The target is the transposase IS30-like HTH domain-containing protein.

Target sequence: MSGYRYLTLADRQTLEALYLEGDRVQDIADQIGVHVATVYKELKRGETGGLDRNMRREYSATLAQRRLAENFKRRGRKTDEADRSDLAEAVKV

Starting nanobody (VHH) binder, numbered sequentially along the chain: EVQLVESGGGLVKPGGSLRLSCAASGRDIDDFHMAWFRQAPGKEREFVSAIEMDDSTEYADSVKGRFTISRDNAKNSLYLQMNSLRAEDTAVYYCAADDYYRDISNPANAEYWGQGTLVTVSS

The predicted pose of the binder on its target:
């Protein structure tokens, strides 16, 4: 019973909410069910360039989703597969 | 229970080199944004260098080209290779870590600190 999964918009929204609540990145990874490295890569993908009210690097799920879609469109499927292979390293039950 | 322990400091002549080490325990260092800071006598603690979880690096202007930050996940250790040392590099050097994805170049954002290792550059 093994597989990999992609982060969905719902996963990104869950990440965004937990992150805004101030959760430690490892705890967010545990709750979503992905490796901590996946969460760090996702946070960087959706980084707005500003700070949120917890003085963390602000993350936007909408921006992350848009950037992923724009990279796919601009670079074709190879770029998407590289990004998805990072997500595919996540282990699920 | 994360602990950071610096080593490798000492006395060196100008133009010399030292390699600082920061051994982490309690958690894997690839879970952190890590940095080196330094504090000279009578001065505020200042940023030296940082390494992100994806191994991208940042350096203070005063050390660019002379210092190299790196890490070895197998040894759970952070390193600072310091070349072409100058008297103004004399300081206590600190290892710092953040696991909340903050800007580690601000010392207020470091969650964990080592006790420091003294580097003295003297002719």
């Amino acid at each position: 019973m093994s597989g990999y999964r992609y982060l969905t918009l719902a996963d990104r929204q869950t990440l965004e909410a937990l992150y805004l609540e101030g959760d430690r990145v490892q705890d967010i990874a545990d709750q979503i069910g992905v490796h901590v490295a996946t969460v760090y890569k996702e946070l960087k993908r959706g980084e707005t360039g500003g700070l949120d009210r917890n003085m963390r690097r602000e993350y936007s799920a909408t921006l992350a989703q848009r950037r992923l879609a724009e990279n796919f469109k601009r670079r074709g499927r190879k770029t998407d597969e590289a990004d998805r292979s990072d997500l595919a390293e996540a282990v699920k039950v | 229970e994360v602990q950071l322990v610096e080593s490798g400091g000492g006395l060196v002549k100008p133009g010399g080199s030292l390699r600082l080490s920061c051994a982490a325990s309690g958690r894997d260092i690839d879970d952190f944004h890590m940095a080196w800071f330094r504090q000279a006598p009578g001065k505020e603690r200042e940023f030296v260098s940082a390494i992100e979880m994806d191994d991208s690096t940042e350096y203070a202007d005063s050390v660019k080209g002379r210092f190299t930050i790196s890490r070895d996940n197998a040894k759970n250790s952070l390193y600072l290779q310091m070349n072409s040392l100058r008297a103004e590099d004399t300081a206590v050097y600190y290892c710092a870590a953040d696991d909340y994805y903050r800007d580690i170049s601000n010392p207020a954002n470091a969650e964990y600190w080592g006790q420091g290792t003294l580097v003295t550059v003297s002719s």

All structures and effects on binding described here are computed predictions, not measurements.

The first variant carries His33Asn in CDR1, where the histidine hydrogen-bonds to target Arg57. Introduced into the binder, this edit improves the predicted affinity. Asn33 only grazes Arg57, so the hydrogen bond appears dispensable, although the contacts do not explain the gain. This variant becomes the parent sequence, the best design so far and the base for further edits.

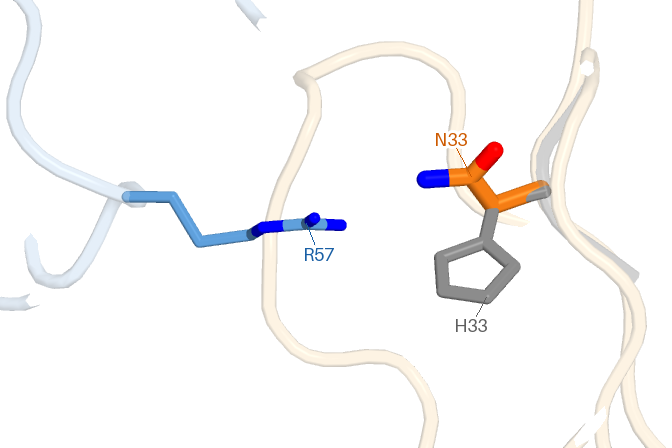
His33Asn beside target Arg57, with the old side chain in gray, the new one in orange and the target in blue. Throughout, dashed lines are the polar contacts of just the one model drawn; a bond that most other predictions lack is treated as absent in the text.

Tyr100Met changes a CDR3 residue that lies against target Asp23, Arg24 and Arg56 and has a backbone hydrogen bond with Arg56. Next to the parent sequence, this variant is predicted to bind far better. Met100 keeps the same contacts, while binder Met53 loses touch with target Ala37. A flexible, unbranched side chain may fit between the long arginines more easily than a rigid ring. The edit joins the parent sequence.

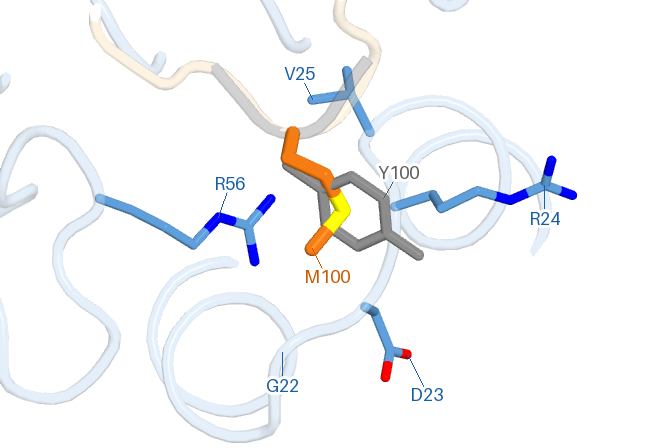
Tyr100Met among target Asp23, Arg24 and Arg56.

The binder is next changed by Arg102Gln, at a CDR3 arginine that rests on target Arg56. What follows for predicted binding is a large impairment. No reliable bound arrangement emerges, so there are no new contacts to inspect. Arginines can stack despite their like charges, and the shorter glutamine may be unable to reproduce that packing.

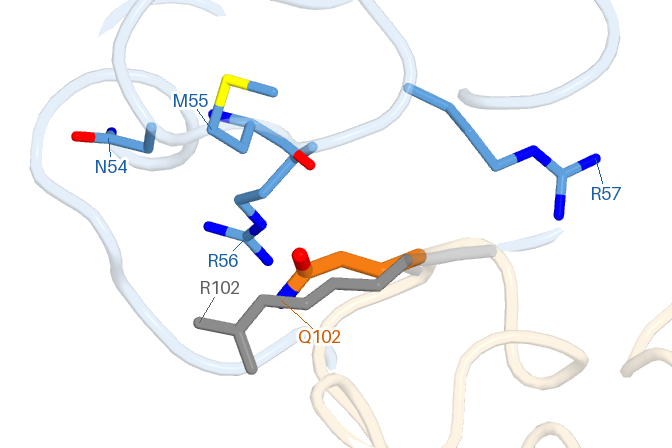
Arg102Gln, overlaid on the parent's pose, near target Asn54, Arg56 and Arg57.

Glu52Gln neutralizes a CDR2 glutamate that forms salt bridges with target Lys44 and Arg57. In the binder, it gives a severely compromised computed affinity. Gln52 merely brushes Arg57, and the hydrogen bonds from binder Ser56 to Lys44 and from binder Tyr101 to Arg57 disappear. A new salt bridge between binder Asp103 and Arg57 does not compensate. Because glutamine is nearly the same size as glutamate, the lost charge is the likely cause.

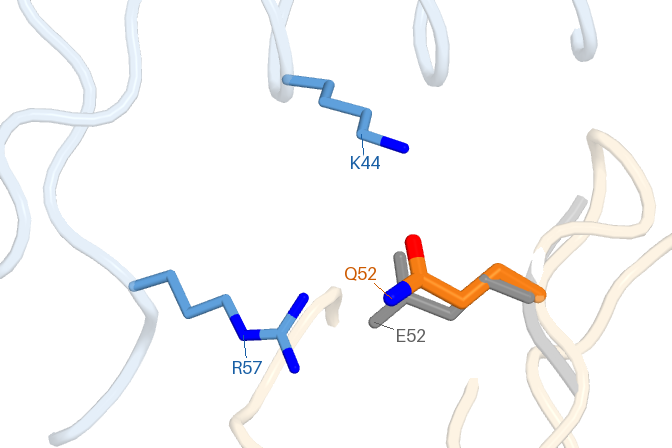
Glu52Gln with target Lys44 and Arg57.

Tyr101Leu replaces a CDR3 tyrosine nestled among target Tyr19, Tyr40, Leu43, Lys44, Glu47 and Arg57. The tyrosine hydrogen-bonds to Glu47 and Arg57, and its backbone pairs with that of Arg57. Compared with the parent sequence, the variant is expected to bind far worse. It cannot be placed on the target with confidence. Leucine is hydrophobic, but it lacks the flat ring and the hydroxyl that probably suit this partly polar pocket.

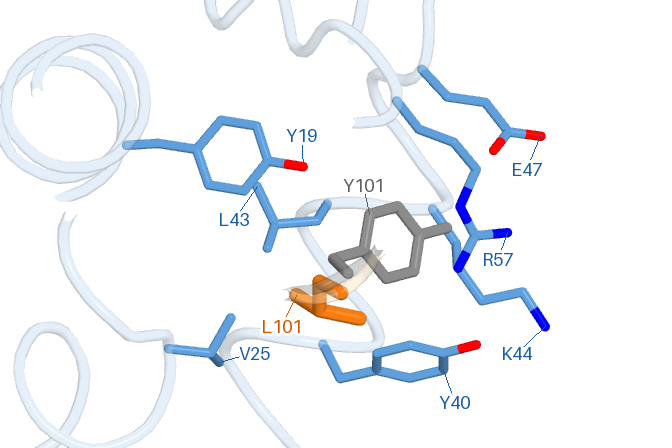
Tyr101Leu among target Tyr19, Tyr40, Leu43, Lys44, Glu47 and Arg57.

Met100Gly removes the binder side chain lying against target Asp23, Arg24 and Arg56. The result is a steep fall in modelled binding. The geometry of the complex becomes uncertain. Glycine offers almost no packing surface and makes a loop more flexible, and either effect could unsettle the neighboring binder Tyr101.

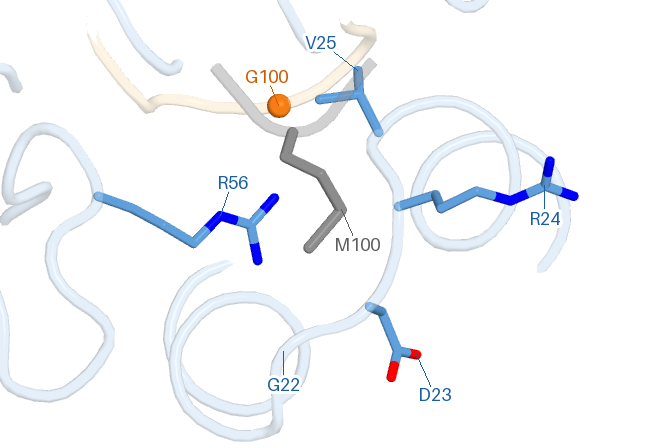
Met100Gly, overlaid on the parent's pose, with target Asp23, Arg24 and Arg56.

Arg27Tyr replaces a CDR1 arginine whose positive charge sits close to that of target Arg24. Once introduced, it gives a much lower predicted affinity. Tyr27 makes no lasting contact with the target, while binder Met53 regains its contact with target Ala37. These changes do not explain the loss, but they show that removing an apparent repulsion need not help.

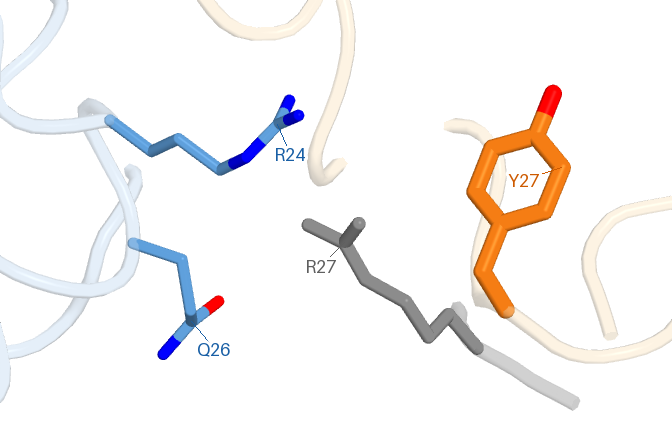
Arg27Tyr near target Arg24 and Gln26.

Asp31Met + Asp54Gly + Met100Gln + Arg102Glu alters all three CDRs. In the parent sequence, Asp31 has a backbone hydrogen bond with target Tyr40, Asp54 forms a salt bridge with target Lys44, and Met100 and Arg102 lean on target Arg56. Against that parent, the variant is predicted to bind far worse. No dependable model of the complex results. Losing the salt bridge and disturbing CDR3 packing are both plausible causes, but the edits cannot be judged separately.

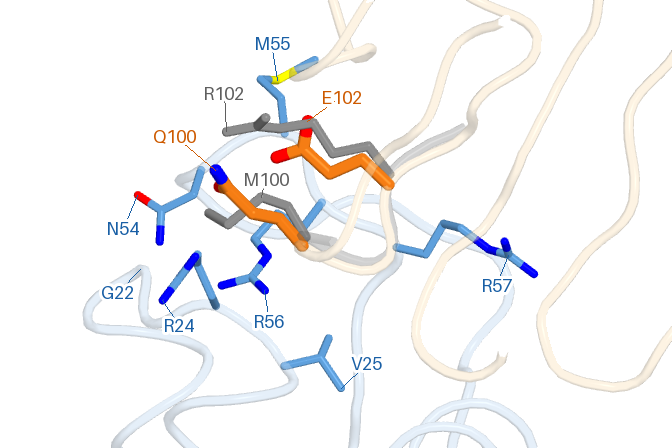
Met100Gln + Arg102Glu, overlaid on the parent's pose, near target Arg24, Asn54, Arg56 and Arg57.

Tyr101Met puts a flexible side chain in place of the binder ring that sits against target Tyr19, Tyr40 and Leu43 and hydrogen-bonds to Glu47 and Arg57. The consequence for computed binding is a major loss. As with leucine, the binder finds no convincing position. Methionine serves well at position 100, but this pocket seems to need more than a pliable hydrophobic chain.

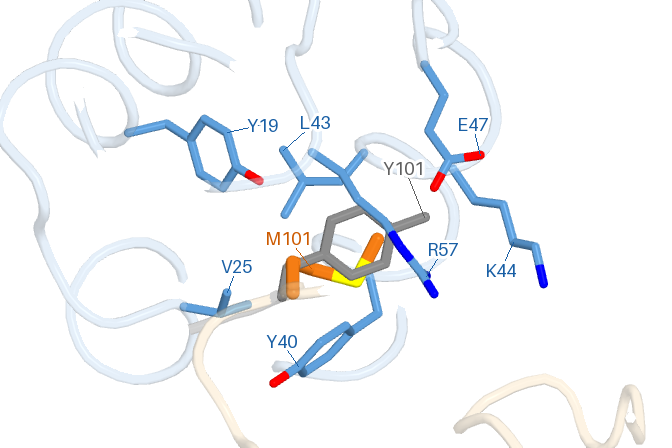
Tyr101Met among target Tyr19, Tyr40, Leu43, Glu47 and Arg57.

Asp98Phe places an aromatic ring in CDR3 where the aspartate only skims target Tyr40. With this edit, the binder's expected affinity is greatly reduced. Phe98 gains a backbone hydrogen bond with Tyr40 and binder Met53 meets target Ala37, but binder Asp99 no longer lies against target Arg24. The bulky ring may reshape the loop at a cost that outweighs the added contacts.

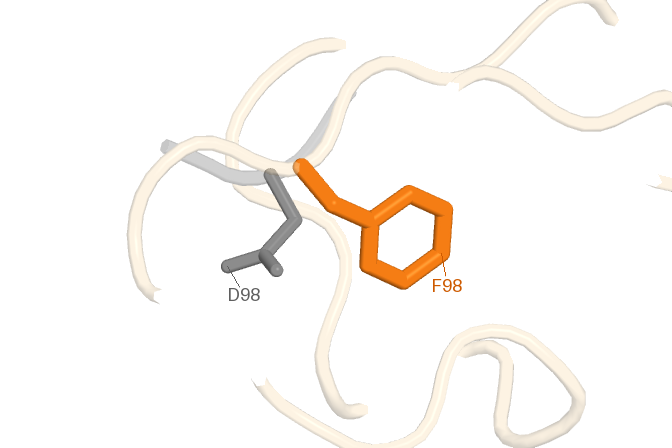
Asp98Phe, with no target residue near enough to be drawn.

Asp30Ile + Met53Leu + Tyr101Arg + Tyr112Gln combines peripheral and central edits. Binder Asp30 lightly touches target Val36 and Tyr40, and binder Tyr112 grazes target Arg24, while binder Met53 and Tyr101 both press on Tyr40. Relative to the parent sequence, the variant is modelled as binding far more weakly. Its placement is unresolved. An arginine at 101 would bring positive charge near target Lys44 and Arg57, though the other edits may also contribute.

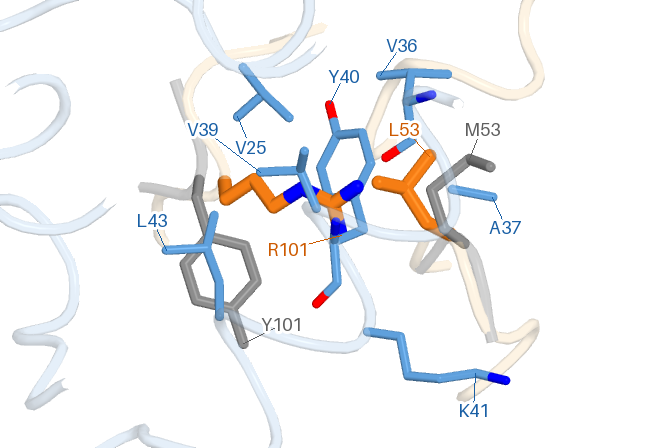
Tyr101Arg + Met53Leu, overlaid on the parent's pose, near target Val36, Ala37, Tyr40 and Leu43.

The binder is changed by Ser56Trp, at a small CDR2 residue that hydrogen-bonds to target Lys44. A sharp decline in predicted binding follows. No trustworthy complex is obtained. Tryptophan lacks the serine hydroxyl and may crowd the space where binder Glu52 and Asp54 also reach the lysine.

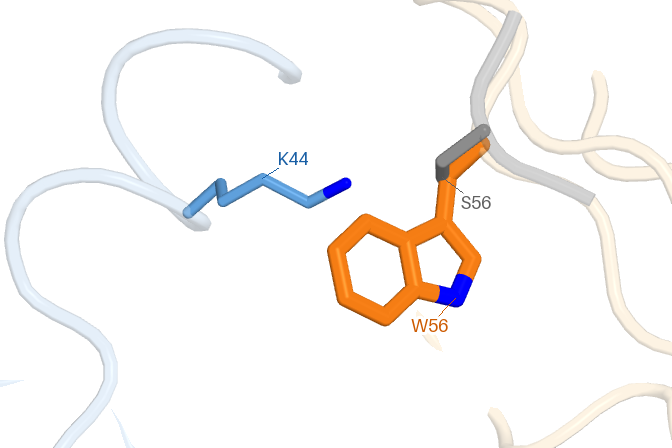
Ser56Trp, overlaid on the parent's pose, beside target Lys44.

Arg27Asp + Asp31Ser + Tyr101Pro + Tyr112Val changes binder Arg27 and Tyr112 near target Arg24, binder Asp31 at target Tyr40, and the pocket-filling Tyr101. Together, the edits give a heavily compromised computed affinity. The binding mode is left undefined. Proline lacks both the aromatic ring and a backbone NH, so it could disrupt the pocket packing and the backbone pairing with target Arg57, but its share of the loss is not isolated.

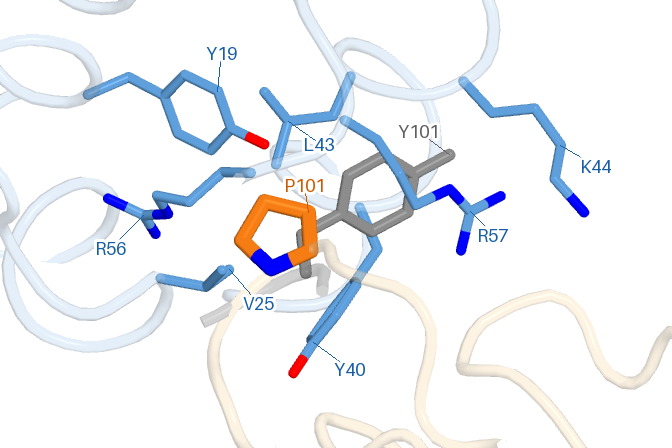
Tyr101Pro, overlaid on the parent's pose, among target Tyr19, Tyr40, Leu43 and Arg57.

In Asn33Ser + Asp98Glu + Tyr101Gly + Glu111Gln, conservative edits accompany removal of the pocket tyrosine. Binder Asn33 brushes target Tyr40 and Arg57, binder Asp98 skims Tyr40, and binder Glu111 has no persistent contact. Beside the parent sequence, this variant is predicted to bind far less well. It settles into no clear position. The emptied pocket is the likeliest reason, given the single edits at 101, though this combination cannot establish that.

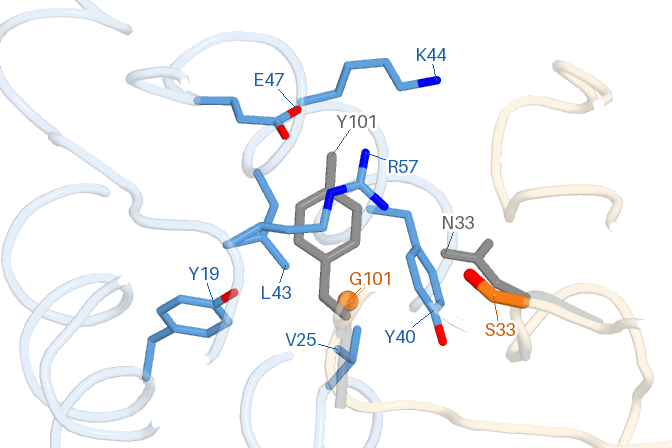
Tyr101Gly + Asn33Ser with target Tyr19, Tyr40, Lys44, Glu47 and Arg57.

The binder next receives Asp28Ser + Asp55Gly + Ser56Asp + Glu111Gln. Of the old residues, only Ser56 touches the target steadily, through its hydrogen bond to Lys44. What follows for predicted binding is enhancement. Asp56 forms a salt bridge with Lys44, while the other new residues still make no steady contact. Elsewhere, binder Asp31 meets target Gln26, binder Met53 rests on target Ala37, and binder Arg102 hydrogen-bonds to the backbone of target Asn54. The new charge pair is a reasonable explanation, but the other edits may help by altering loop shape or overall charge. All four enter the parent sequence.

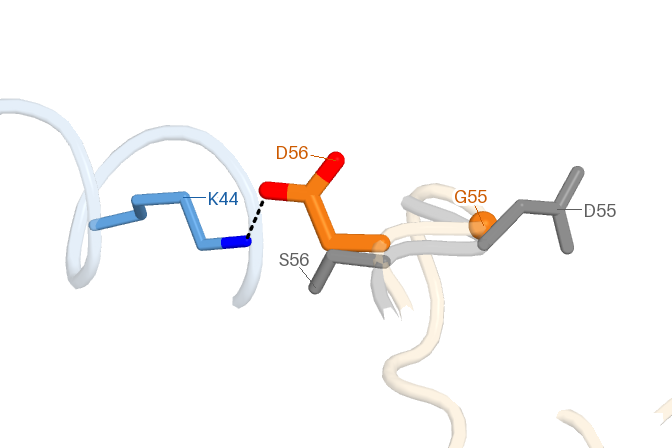
Ser56Asp + Asp55Gly beside target Lys44.

Glu52Gln is now tried in this new parent sequence, where Glu52 still pairs with target Lys44 and Arg57 and binder Asp56 supplies another acid nearby. Introduced here, the edit gives a far weaker predicted affinity. Gln52 makes only glancing contact with either partner. Binder Asp99 loses its hydrogen bond to target Gln26, and binder Tyr101 loses its backbone hydrogen bonds with target Tyr19 and Arg57. Binder Asp103 again pairs with Arg57 without rescuing the variant. The exact location of the charge seems to matter, perhaps because Glu52 holds Arg57 in place for CDR3.

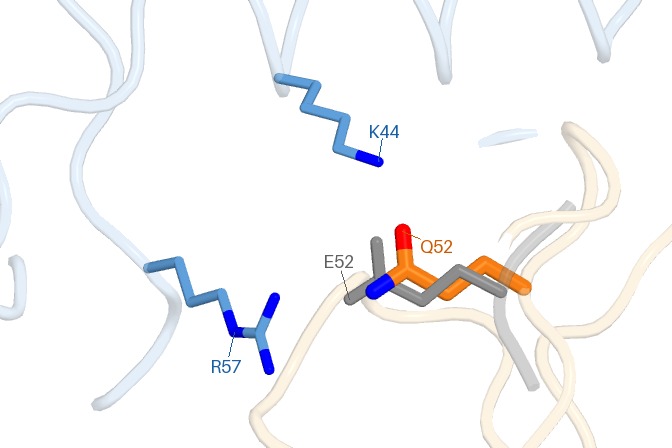
Glu52Gln with target Lys44 and Arg57.

The best design overall carries Asp28Ser + His33Asn + Asp55Gly + Ser56Asp + Tyr100Met + Glu111Gln. It is predicted to bind far better than the starting nanobody, and its interface is modelled with confidence.

Final sequence: EVQLVESGGGLVKPGGSLRLSCAASGRSIDDFNMAWFRQAPGKEREFVSAIEMDGDTEYADSVKGRFTISRDNAKNSLYLQMNSLRAEDTAVYYCAADDMYRDISNPANAQYWGQGTLVTVSS

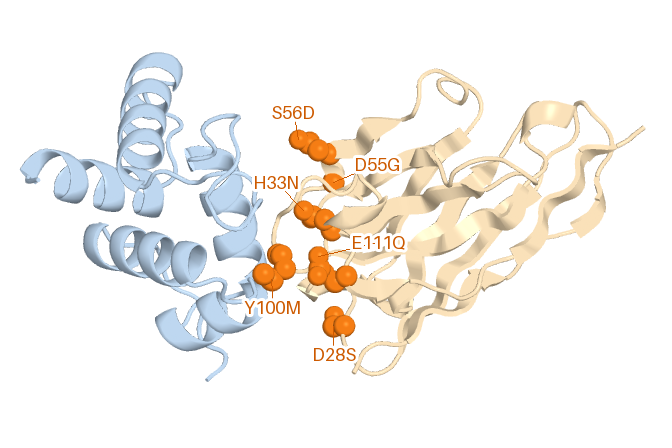
The whole final complex, with the target in pale blue, the binder in pale orange and the side chains that differ from the start as orange spheres.

For this target, the predictions favor a CDR3 anchored by tyrosine at 101. That residue packs among target Tyr19, Tyr40, Leu43, Lys44 and Arg57, hydrogen-bonds to Glu47, and pairs its backbone with that of Arg57. On either side, they favor a flexible methionine at 100 against target Arg24 and Arg56, and an arginine at 102 along Arg56. In the final model, binder Asp99 adds a salt bridge to target Arg24 and hydrogen bonds to target Val25 and Gln26, though no variant edits it.

In CDR2, the predictions favor acidic side chains around target Lys44. The evidence is clearest for Glu52, which also reaches target Arg57, while Asp54 and Asp56 are supported only by their contacts and by combined edits. Binder Met53 supplies hydrophobic contact with target Ala37 and Tyr40, and in CDR1 asparagine is preferred to histidine at 33.

The predictions argue against neutralizing binder Glu52, trading Tyr101 for a nonaromatic residue, stripping the side chain from 100, swapping Arg102 for glutamine, or placing bulky aromatics at 56 or 98. They also favor keeping binder Arg27 over tyrosine: despite the like charge nearby, it hydrogen-bonds to target Gln26 in the final model.